A tyrosine sits in a loop of our target, a fibronectin type-III domain-containing protein from Bacteroides, and two helices of a 94-residue minibinder gather around it. The structures and effects that follow are computed predictions, plausible but untested by experiment.

Target sequence: MKLNKWLSILMVNCSLLIGFTACDDDDNDSHELSLGAPVLTEIAAPTAIATSDVMVSQQDLDEGTIRVMAYGFCYDISKNPTIYSATVKTLPENGKMEATLTDLADNTVYYVRAFATLYPNGVVYSPEVEVTIGTIAPEPEPETPAE

Starting binder: PSLAEEMREVLYDFFKERGVEDNEELYRLTYEMLYEAETDEEFEEALDRLVRAAMKVFSLDDFADFLSILEMFLGEEYKEYFRRLDREKKALNQ

That tyrosine is Y84. The binder also meets a target helix bearing W6, L10 and C14, and a target loop around P120.

Trial 1 makes the substitution L67Y in the binder's fourth helix, where leucine rests against target Y84 and hydrogen-bonds to it through the backbone. The variant's predicted affinity is lower than the starting design's. It finds no reliable pose, perhaps because the larger ring crowds Y84.

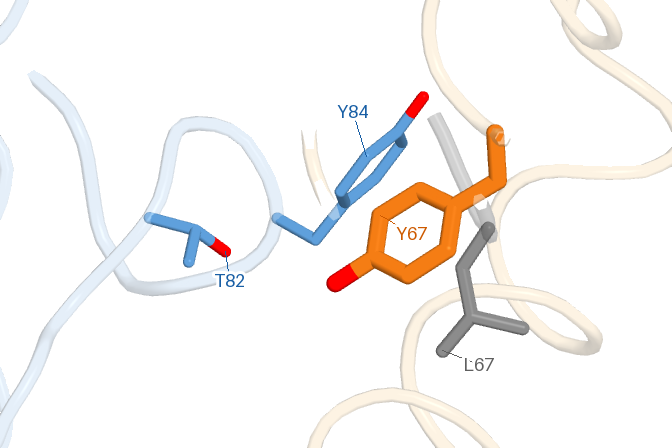
Binder L67Y beside target T82 and Y84, with the old side chain gray, the new one orange and target residues blue. Each close-up shows one of several predicted models, with close polar atoms joined by dashes; the description keeps to bonds found in a majority of the models.

Trial 2 tries E71W in the same helix, replacing a glutamate that hydrogen-bonds to target Y84. This binder is expected to bind more loosely. Its placement is uncertain, but bulky tryptophan may be a poor stand-in for a hydrogen-bond acceptor.

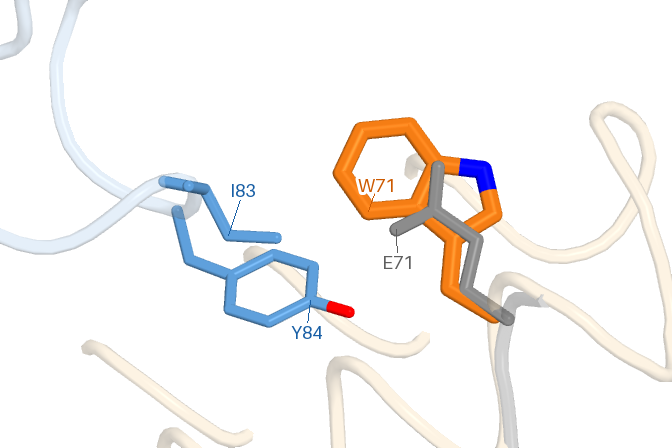
E71W, overlaid on the earlier pose, near target I83 and Y84.

Trial 3 changes that same partner of target Y84 with E71Q. This leaves an about equally good binder in the model. Glutamine keeps the hydrogen bond, suggesting that the negative charge is dispensable, though binder K90 loses its bond to target S85. The glutamate stays.

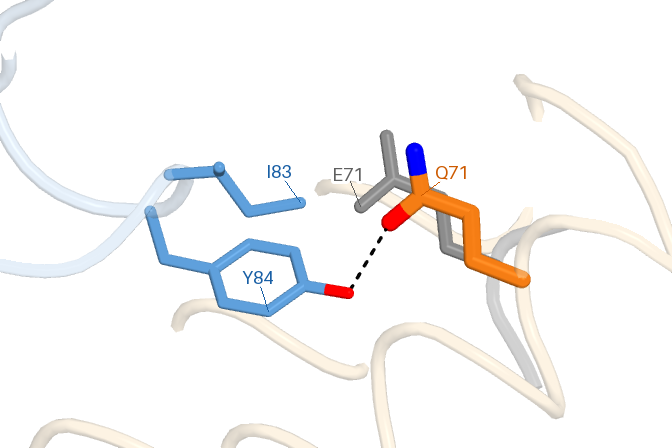
E71Q beside target I83 and Y84.

Trial 4 places L34F in the binder's second helix, where leucine has no lasting target contact. The computed effect is to leave binding about as it is. Phenylalanine finds no stable partner either, although binder M7 now meets target L10. The substitution is set aside.

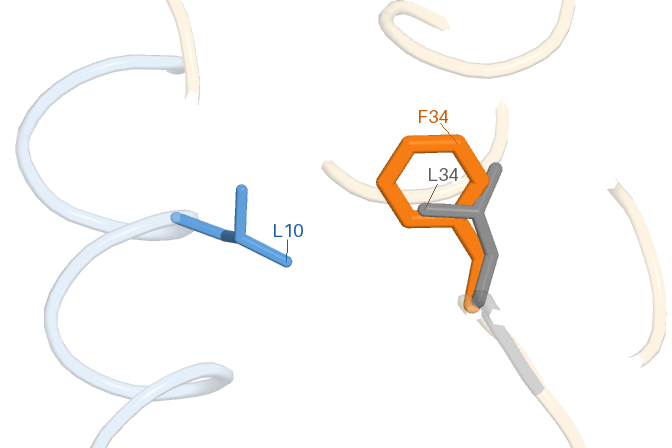
L34F near target L10, with the old binder overlaid on the new pose.

Trial 5 pairs L67Y with E76R. The leucine lies against target Y84, while the glutamate, in the fifth helix, forms a salt bridge with target K89. This binder is predicted to underperform the best design so far, still the starting one. No dependable pose emerges. Arginine could repel K89, but L67Y was already unfavorable alone.

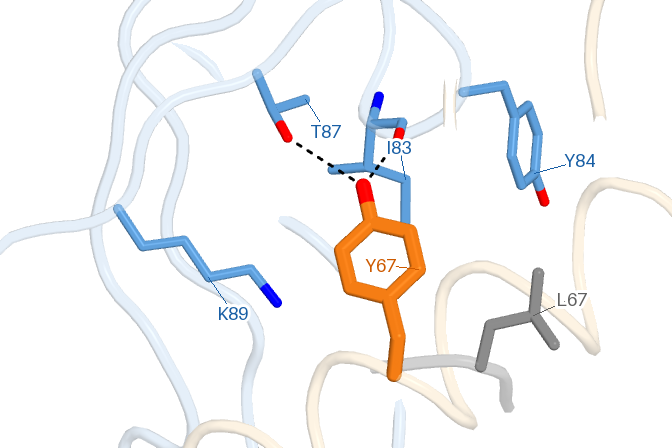
L67Y with target I83, Y84, T87 and K89.

Trial 6 combines L3P and K79R. Binder L3, in the first helix, touches target L10; binder K79, in the fifth, leans on target Y84 and hydrogen-bonds to the backbone of target I83. With both, the modelled binder grips better, and they carry forward. Proline reaches target L10, M11 and C14, arginine preserves lysine's contacts, and binder F73 picks up target L10. Proline is often tolerated at a helix's start, and its wider hydrophobic contact may help, but neither substitution is tested alone.

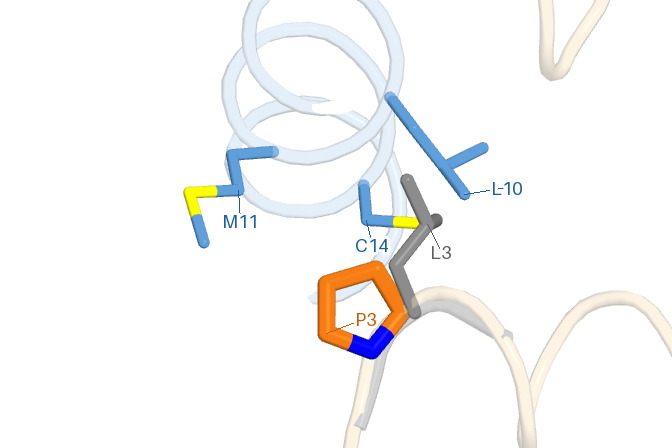
L3P beside target L10, M11 and C14, with the old binder overlaid on the new pose.

Trial 7 makes Y78W and R79N in the fifth helix, where tyrosine touches target W6 and arginine holds target I83 and Y84. Predicted affinity is far lower than for the best design so far. The pose is unresolved. Asparagine may be too short, or tryptophan too large.

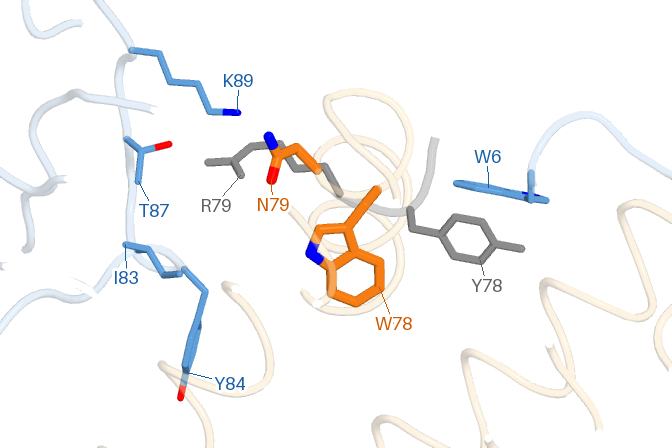
Y78W and R79N with target W6, I83, Y84, T87 and K89.

Trial 8 introduces E17R in the first helix, where glutamate only grazes target N121. This binder is expected to bind more tightly, so the substitution is kept. Arginine lies along N121 and hydrogen-bonds to the backbones of target P120 and N121, plausibly because it can donate to carbonyl oxygens, as glutamate cannot. Binder R18 and F73 gain contacts with this loop, while binder I69 and M72 lose some.

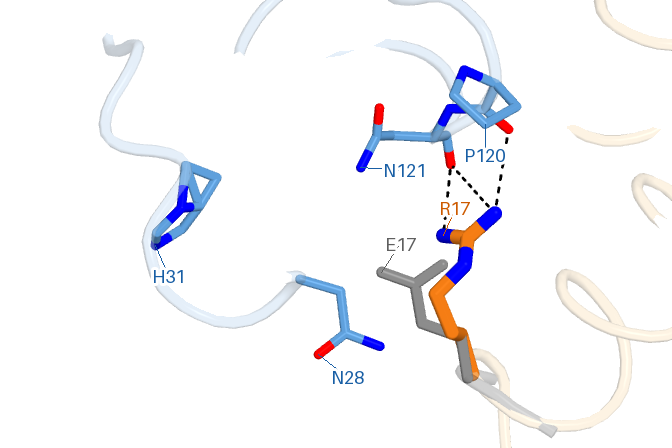
E17R with target N28, H31, P120 and N121.

Trial 9 joins M33L, at a second-helix methionine that brushes target W6, with E71K, at the glutamate bonded to target Y84. The pair leaves a much weaker predicted binder, with no trustworthy pose. Lysine cannot accept a hydrogen bond as glutamate does, which makes it a suspect, though M33L may contribute.

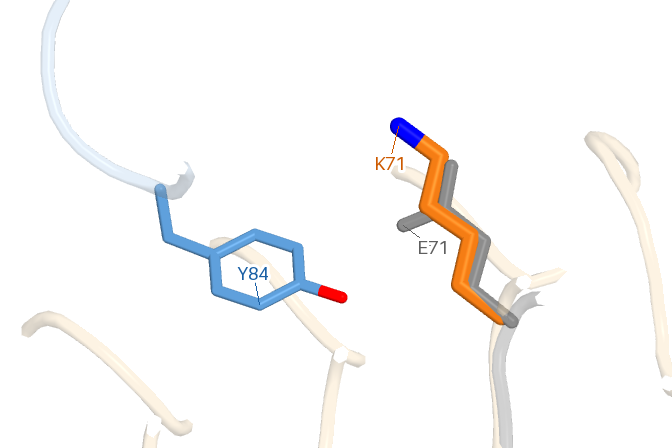
E71K, overlaid on the earlier pose, beside target Y84.

Trial 10 makes F73I in the fourth helix. The phenylalanine nestles among target L10, C14, L17 and Y119, and its backbone hydrogen-bonds to target N13. What this does to predicted binding is weaken it. Isoleucine keeps the backbone bond but packs only against L17, so it probably cannot span the hydrophobic patch that the ring covers.

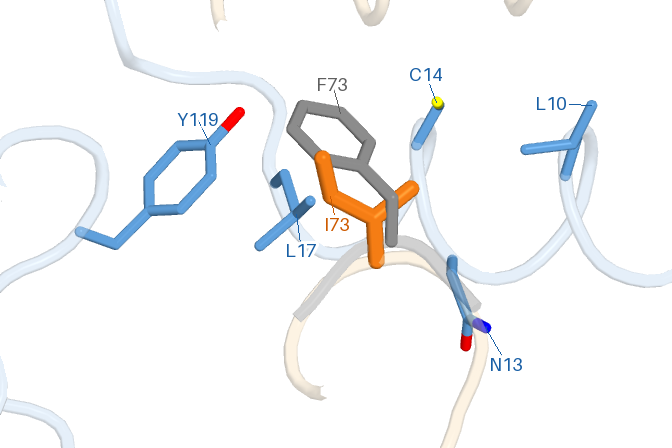
F73I among target L10, N13, C14, L17 and Y119.

Trial 11 tries D40S in the third helix, where aspartate now sits against target K5 and hydrogen-bonds to its backbone. This binder is computed to fall far short of the best design so far. Serine touches target W6 instead, and binder P3 and M7 both leave target L10. The aspartate may anchor the target's helix, its charge suiting the neighboring lysine.

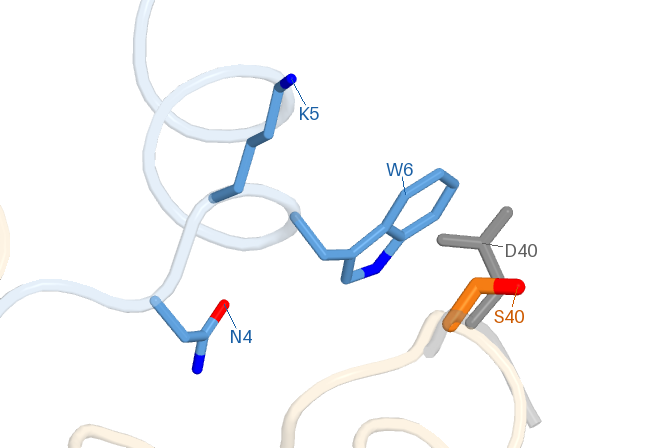
D40S beside target N4, K5 and W6.

Trial 12 tries D65S in the fourth helix, where aspartate touches target G122 and V123 and hydrogen-bonds to the latter's backbone. With serine, the binder is predicted to grip far better, and the substitution carries forward. The hydrogen bond and G122 contact survive, while packing against V123 disappears. The contacts alone don't explain the gain; a small, neutral side chain may be easier to bury against this loop.

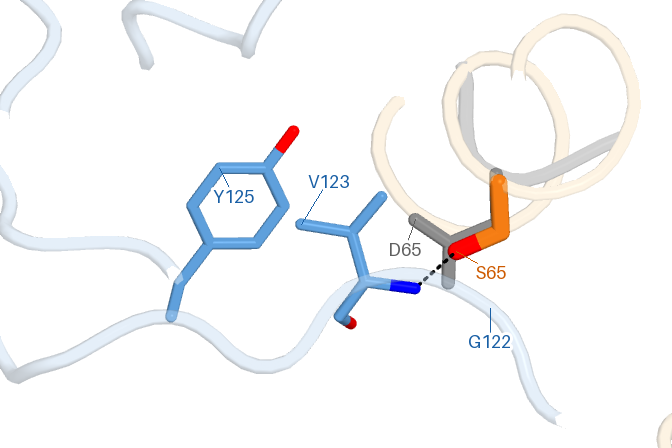
D65S beside target G122, V123 and Y125.

Trial 13 applies S65N to that new serine, which touches target G122 and bonds to target V123. The variant's computed affinity is lower. Asparagine keeps those contacts and restores packing against V123, but binder R18 loses target N121 and binder M72 loses target M69. Since neutral asparagine also trails serine, size seems to matter here.

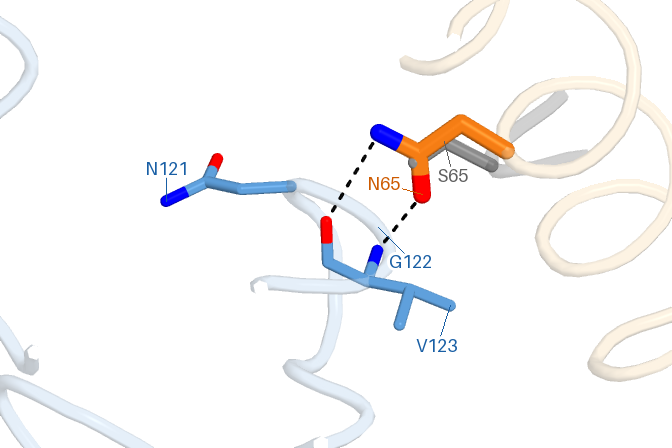
S65N beside target N121, G122 and V123.

Trial 14 combines R18V and F43I. The first-helix arginine hydrogen-bonds to the backbone of target N121, and the third-helix phenylalanine rests on target W6. This binder is expected to bind much like the best design so far, which stays. Neither new residue holds a steady contact, but binder R17 bonds to the N121 backbone and may partly compensate.

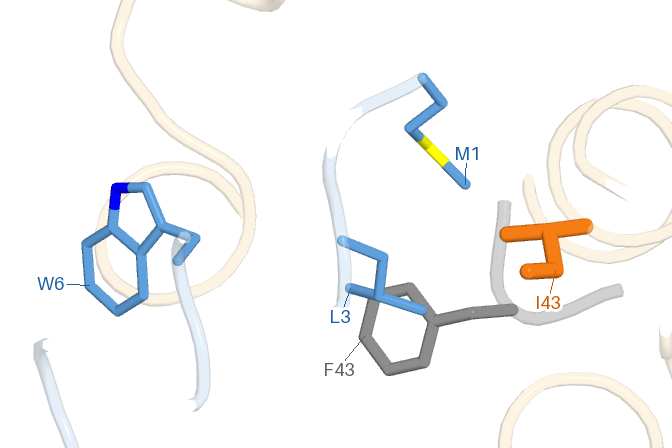
F43I with target M1, L3 and W6.

Trial 15 makes L60F and E71R in the fourth helix, where leucine touches target N80 and glutamate bonds to target Y84. Together they leave a far weaker binder in the model. Phenylalanine reaches target N80 and T82, while arginine drops the Y84 bond and sits near target K89. That loss and the repulsion between positive charges are likely causes, though L60F cannot be cleared.

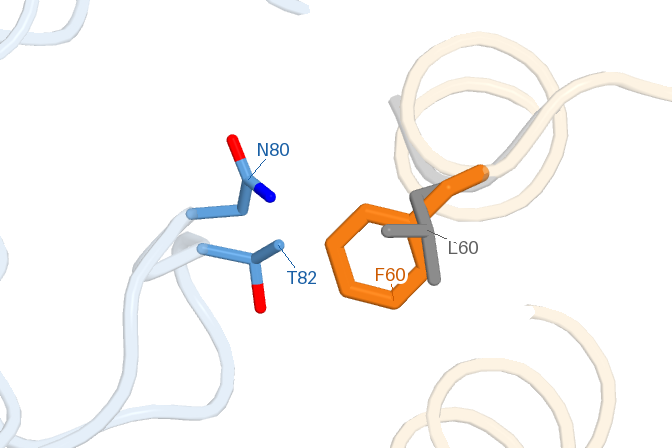
L60F beside target N80 and T82.

Trial 16 pairs L34K, at a second-helix leucine now skimming target W6, with E77D, at a fifth-helix glutamate salt-bridged to target K5. Their predicted effect is to leave binding about as it is, and neither is kept. Lysine settles against W6, the shorter aspartate loses the salt bridge, and binder D40 loses its bond to the W6 backbone. Gain and losses may cancel.

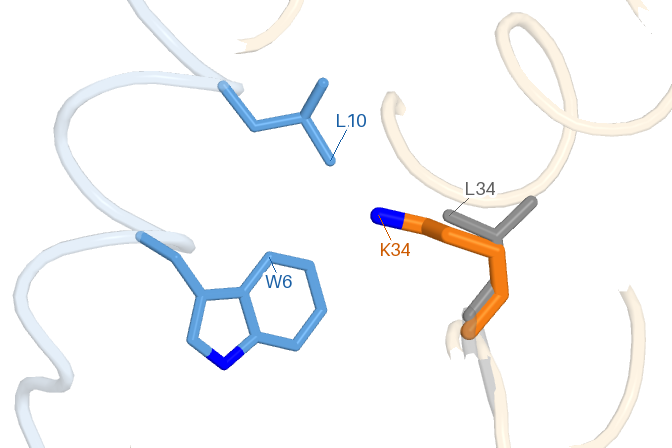
L34K with target W6 and L10.

The best design overall comes from trial 12. It carries L3P, E17R, D65S and K79R, and is predicted to bind far better than the start, with a confidently modelled interface.

Final binder: PSPAEEMREVLYDFFKRRGVEDNEELYRLTYEMLYEAETDEEFEEALDRLVRAAMKVFSLDDFASFLSILEMFLGEEYREYFRRLDREKKALNQ

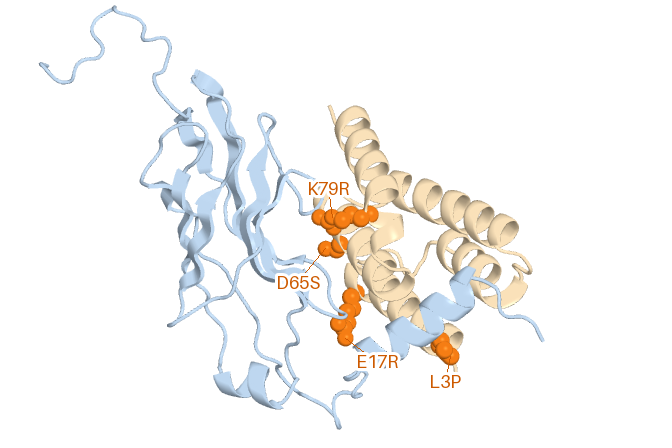
The final complex, with the target pale blue, the binder pale orange and side chains that differ from the start as orange spheres.

The predictions favor a binder that surrounds target Y84 with its own L67, R79, F82, R83 and D86, plus a hydrogen-bond acceptor, glutamate or glutamine, at position 71. Against the target's helix, they favor phenylalanine at binder position 73 and aspartate at 40. Along the target loop from P120 to V123, they prefer a small serine at binder position 65 and arginine at 17, although that arginine's contacts do not persist in the final model. Binder P3 and R79 are supported as a pair, while positions 18, 34, 43 and 77 look more forgiving.

The predictions argue against tyrosine at binder position 67, tryptophan at 71, isoleucine at 73, serine at 40, and aspartate or asparagine at 65. A positive charge at 71 also looks worth avoiding, though it appears only alongside other substitutions.